# Substitutions in a nanobody against a PqqD family protein

The target was a PqqD family protein from a Myxococcales bacterium.

Target sequence: MSQINLPQRSQMASFERFDGEMIVVKSDEAVMRVLNPVGAFIFERLDGRMNLNDLVQAITETFAVSPEVATADLERFIEDLSRRGLLAADRV

Starting nanobody, numbered sequentially along the chain: EVQLVESGGGLVQAGGFLRLSCELRGSTSSNYGVAWFRQAPGKEREFVAGMSVNTLYAEFVKGRFTISRDNAKSTVYLQMSSLKPEDTAIYFCARSDSLIFDSSPESWDYWGRGTQVTVSS

All structures and binding effects here were computed, not measured.

## Round 1: S107P and D109G

When S107P and D109G were introduced into the binder's CDR3 loop, the predicted complex was weaker. Proline gave up serine's hydrogen bond to target R84, and glycine erased a salt bridge to target R76. Either loss could have mattered, and the starting design remained the incumbent.

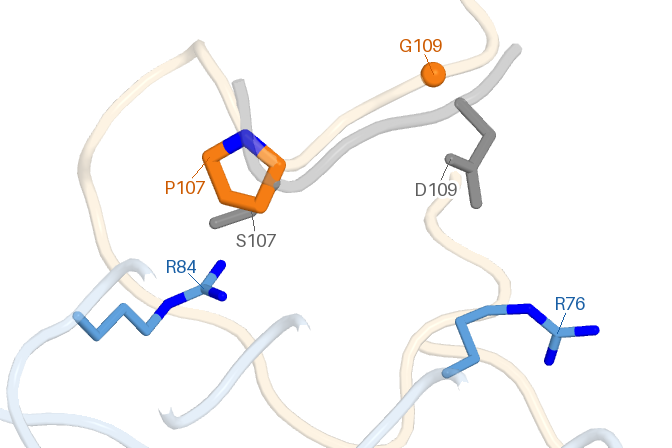
S107P and D109G near target R76 and R84, with old side chains gray, new ones orange and target residues blue. Here and below, any dashes link polar atoms that lie close in one sampled model; the text counts only contacts that most of the models share.

## Round 2: L99E

The L99E variant, also in CDR3, lost much of its predicted affinity. Glutamate kept leucine's backbone hydrogen bond to target N36 and still lay against V38, G39 and F77. However, it brought negative charge into a largely nonpolar site near the target's D73 and D80, which probably repelled it. The binder's D109 also lost its salt bridge.

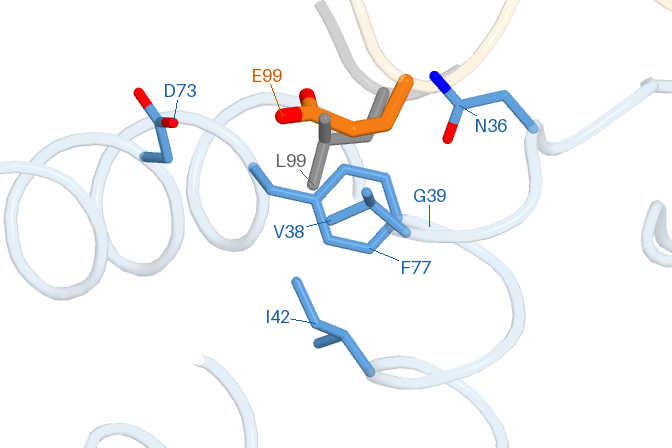
L99E among target N36, V38, G39, D73 and F77.

## Round 3: S29R

Taken alone, S29R in CDR1 was predicted to bind more tightly than the incumbent. Serine had made no lasting contact, whereas the long, positive arginine reached target D73 and formed a salt bridge, the likely source of the gain. Binder L99 now touched D73 as well. S29R was carried forward.

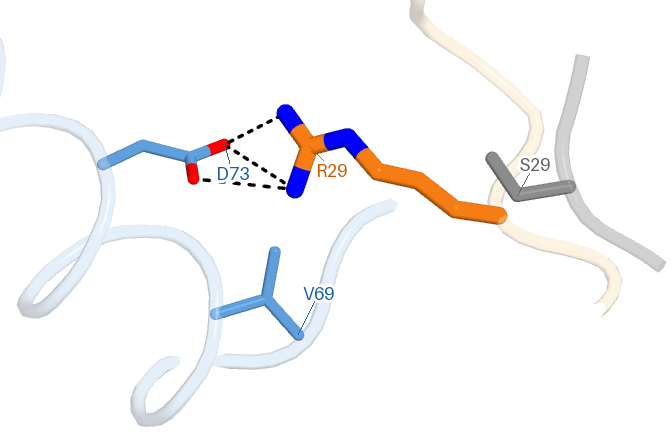
S29R beside target V69 and D73.

## Round 4: S98R and D109E

The changes were S98R and D109E in CDR3, and the computed hold on the target was far looser. The original residues had supplied a hydrogen bond to target D80 and a salt bridge to R76. The variant could not be placed reliably, so its contacts offered no explanation.

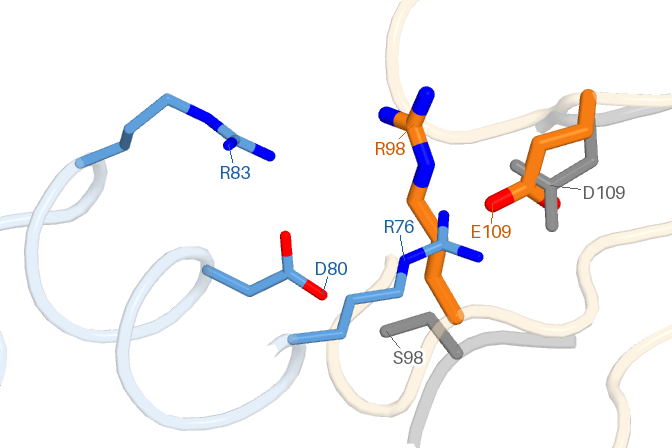
S98R and D109E laid onto the earlier design's pose, near target R76, D80 and R83.

## Round 5: I100D

With I100D in CDR3, the modelled complex was weaker. Isoleucine had nestled among target R33, L35, F77, D80 and R84. Aspartate gained a salt bridge to R33 but sat near the like-charged D80, which lost its hydrogen bond from binder S98. The new charge pair apparently could not replace a hydrophobic fit.

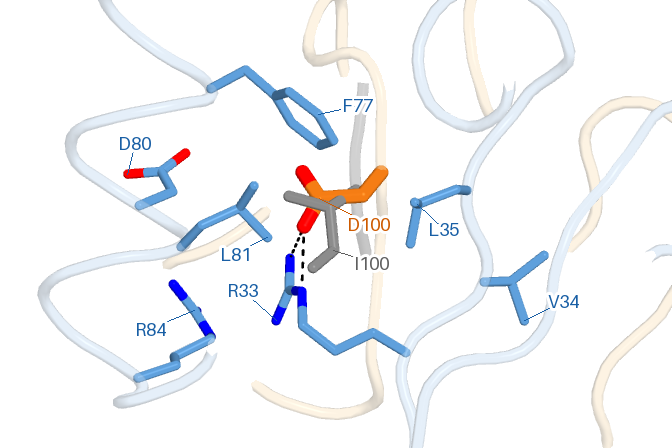
I100D among target R33, L35, F77, D80 and R84.

## Round 6: S98G and I100M

The variant carrying S98G and I100M gained predicted affinity. Glycine surrendered the hydrogen bond to target D80, while the longer, flexible methionine kept all of isoleucine's partners and also reached target L81. Fuller hydrophobic contact may have helped, but neither substitution was tested alone. Both joined the incumbent.

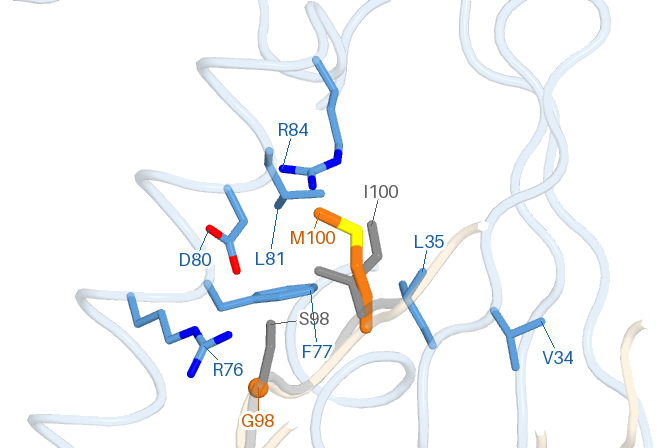
I100M and S98G with target L35, R76, F77, D80 and L81.

## Round 7: G98T

On its own, G98T was expected to bind far less tightly than the incumbent. Glycine had only grazed target N36 and R76. Threonine leaned against R76, and binder M100 lost contact with target R33. A branched side chain may have crowded this part of the loop or restricted its backbone.

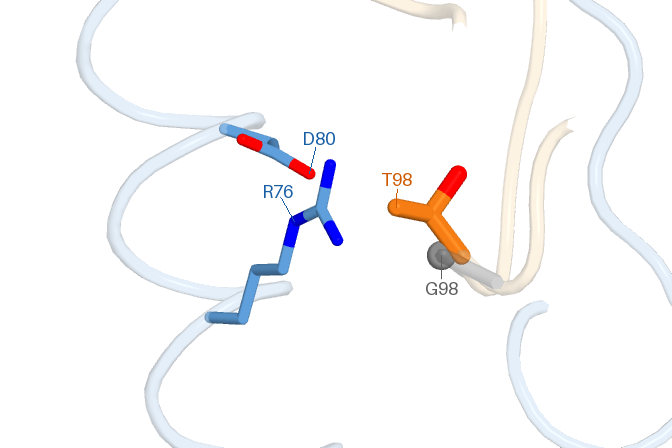
G98T near target R76 and D80.

## Round 8: S107D

The change was S107D in CDR3, and the predicted hold was looser. A hydrogen bond to target R84 became salt bridges to R83 and R84, while binder M100 slipped away from target R33. The added charge pairs looked favorable, so the contacts did not readily explain the result.

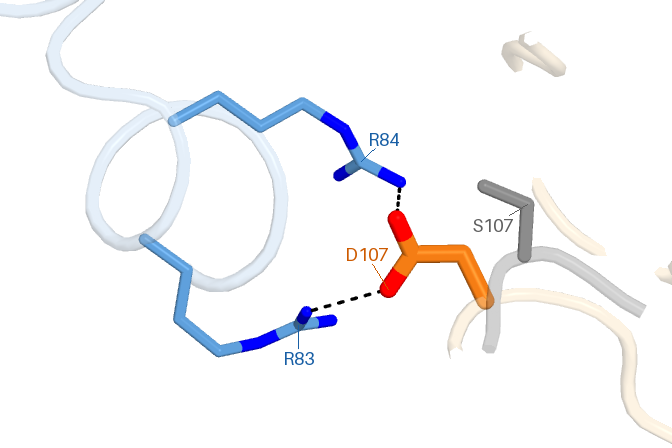
S107D beside target R83 and R84.

## Round 9: D102S and D109L

When D102S and D109L entered CDR3 together, the computed complex was much weaker. Serine lost the salt bridges to target R33 and R84, leucine lost the one to R76, and binder M100 no longer rested against target R84. Depriving these arginines of acidic partners was the likely cost.

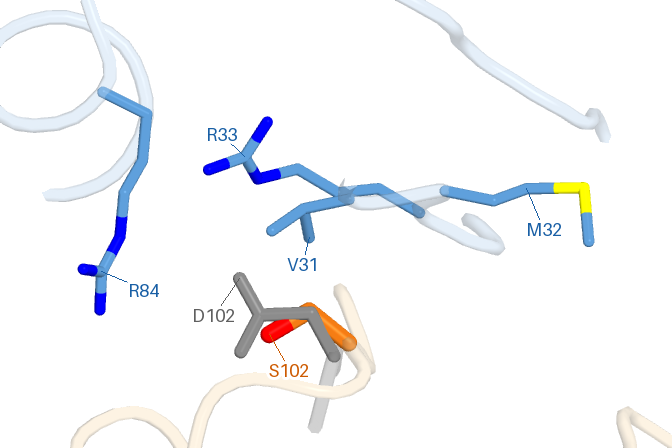
D102S near target V31, M32, R33 and R84.

## Round 10: S96D and L99T

The CDR3 variant with S96D and L99T suffered a large loss of predicted affinity. Aspartate turned a glancing contact with target R76 into a salt bridge. Threonine kept the backbone bond to target N36 but lost G39 and F77, suggesting that it was too short and polar to fill leucine's place.

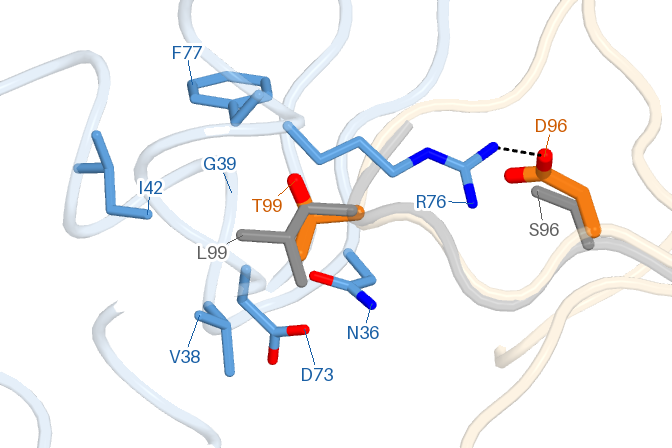
L99T and S96D with target N36, G39, R76 and F77.

## Round 11: S52D and M100I

Taken together, S52D in CDR2 and the reversion M100I were predicted to bind less tightly than the incumbent. Serine had hydrogen-bonded to target E21; aspartate bonded to target N36 instead and put a like charge near E21. Isoleucine gave up target L81. Repulsion, reduced packing or both could have been responsible.

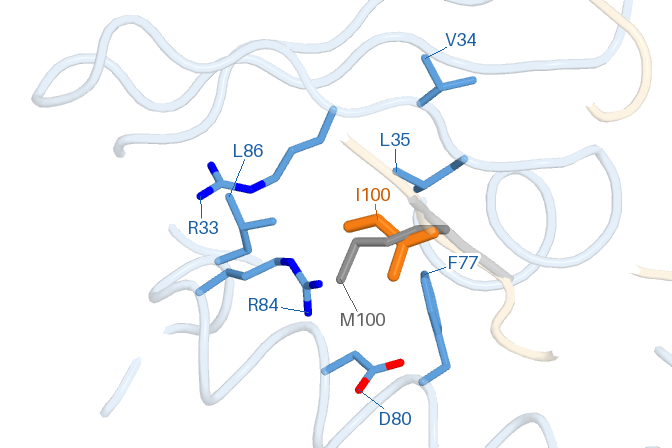
M100I among target R33, L35, F77, D80 and R84.

## Round 12: D109Y

The substitution was D109Y, and the modelled grip was far looser. Tyrosine lay against target R76 but could not reproduce aspartate's salt bridge. Because it came alone, this substitution gave the clearest sign that the charge at binder position 109 mattered more than simple contact.

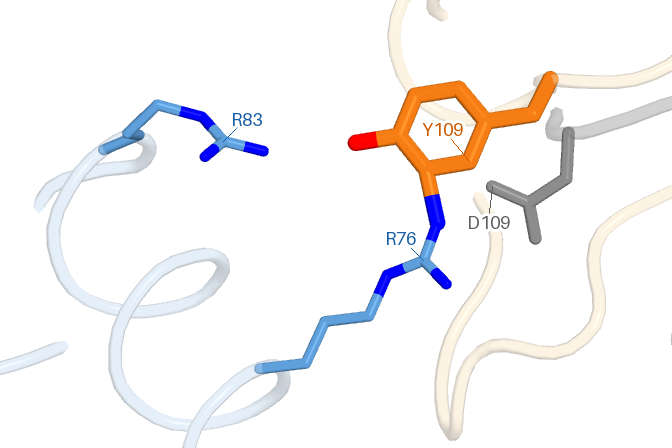
D109Y beside target R76 and R83.

## Round 13: L99T and D102Y

With L99T and D102Y introduced, the predicted complex was far weaker. The pair removed both the leucine that had touched target F77 and the aspartate that had bridged target R33 and R84. No dependable binding geometry emerged, leaving the new contacts unknown.

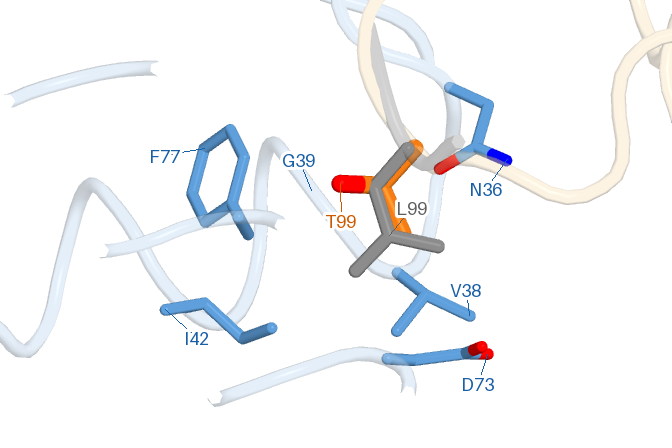
L99T with target N36, V38, G39 and F77.

## Round 14: L99F and D102F

The variant with L99F and D102F lost a great deal of computed affinity, and its position on the target was also uncertain. Phenylalanine kept position 99 hydrophobic but may have been too bulky. Losing D102's charge beside the target's arginines could equally have caused the drop.

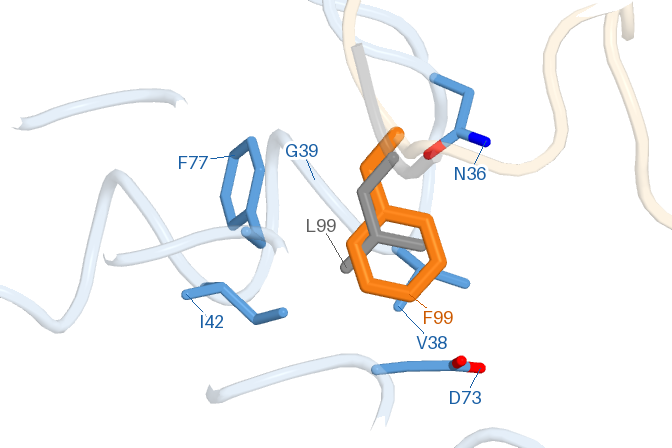
L99F with target V38, I42, D73 and F77.

## Round 15: F101D

By itself, F101D in CDR3 was expected to bind much less tightly than the incumbent. The backbone hydrogen bond to target V34 survived, but the ring's contact with that valine vanished. Backbone pairing apparently needed the support of a nonpolar side chain.

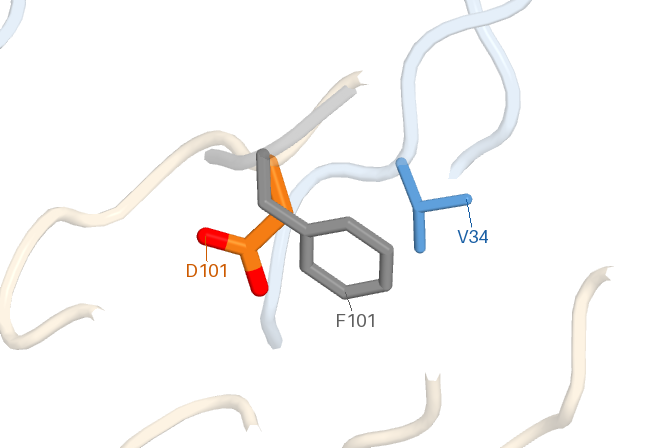
F101D beside target V34.

## Round 16: L99M

The change was L99M, and the predicted hold was looser. Methionine kept all of leucine's contacts and added target I42, so lost contacts were not the explanation. Leucine's branched, less flexible shape may simply have suited the site better.

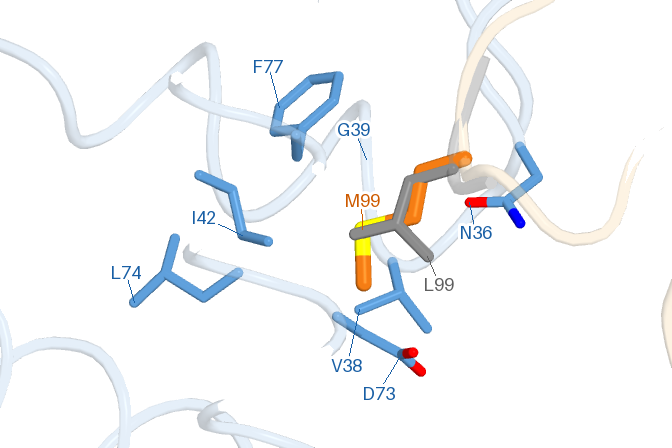
L99M among target N36, V38, I42, D73 and F77.

## Round 17: S52N

When S52N was introduced into CDR2, the modelled complex was tighter. Asparagine preserved the hydrogen bond to target E21 and also settled against that residue, although binder N54 lost some contact with target F18. The neutral amide probably offered a closer fit without aspartate's repulsion. S52N was carried forward.

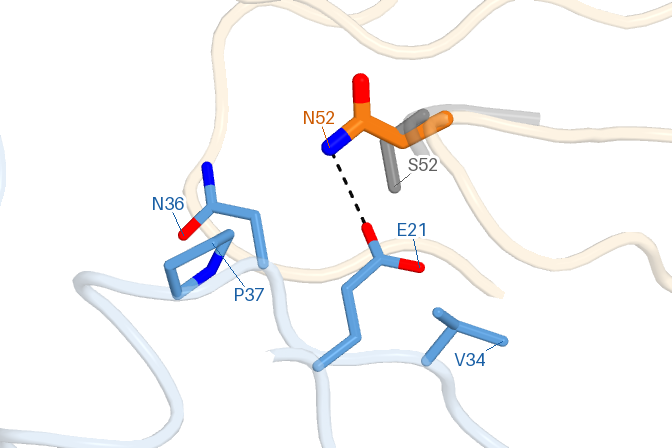
S52N near target E21, V34, N36 and P37.

## Round 18: L99K and D109W

The variant with L99K and D109W lost predicted affinity heavily. Lysine formed a salt bridge to target D73, but binder R29 lost its own and the binder shifted on the target. Tryptophan found no stable partner to replace target R76. Competition for D73 may have compounded the loss of aspartate.

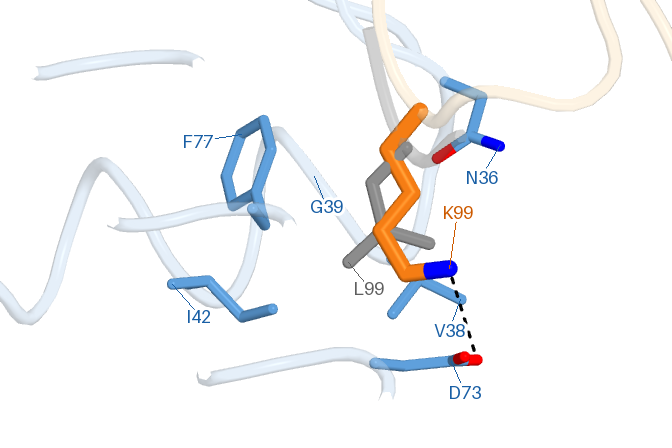
L99K among target N36, V38, D73 and F77.

## Round 19: L56R

Taken alone, L56R in CDR2 was predicted to bind less tightly than the incumbent. Arginine kept leucine's contact with target M32 and added V34, while nearby binder residues gained contacts with target F18, N36 and P37. Binder N52, however, lost its hydrogen bond to target E21, which may have outweighed those additions.

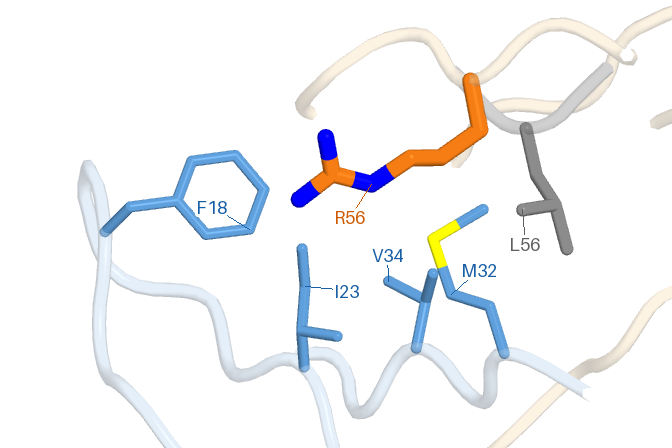
L56R near target F18, I23, M32 and V34.

## The resulting design

The best design was the incumbent from round 17, carrying S29R, S52N, S98G and I100M. It was predicted to bind far better than the starting nanobody, with a confidently modelled interface.

Final sequence: EVQLVESGGGLVQAGGFLRLSCELRGSTRSNYGVAWFRQAPGKEREFVAGMNVNTLYAEFVKGRFTISRDNAKSTVYLQMSSLKPEDTAIYFCARSDGLMFDSSPESWDYWGRGTQVTVSS

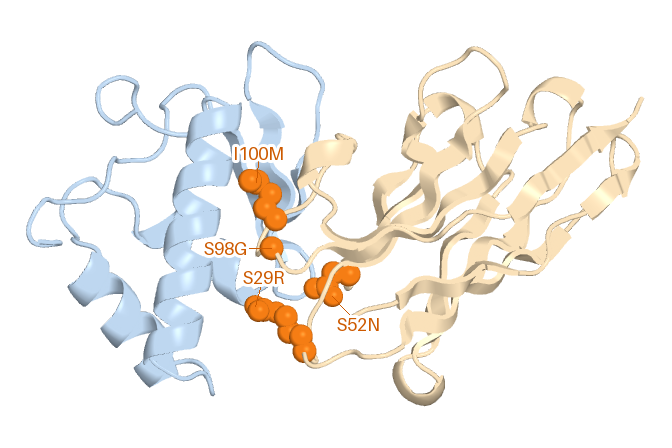
The whole final complex, with the target pale blue, the binder pale orange and side chains that differ from the start as orange spheres.

## What this target wants from a binder

The predictions favored a hydrophobic stretch in CDR3, held by backbone hydrogen bonds to target V34 and N36. Leucine did best at binder position 99, against target V38, G39 and F77. Methionine at 100, paired with a small glycine at 98, reached target L35, F77 and L81, while phenylalanine at 101 covered target V34.

Around that core, they favored complementary charges: binder D102 with target R33 and R84, binder D109 with target R76, and binder R29 with target D73. Neutral hydrogen-bonding side chains suited the other polar sites, with binder N52 facing target E21 and binder S107 facing target R84. Leucine was preferred to arginine at binder position 56, beside target M32.

The predictions argued against charge at binder positions 99 to 101, bulk at 98, and replacing the aspartates at 102 and 109, although 102 was only ever changed alongside another position. Extra contacts or salt bridges were no guarantee of better predicted binding, especially when an existing interaction was lost in exchange.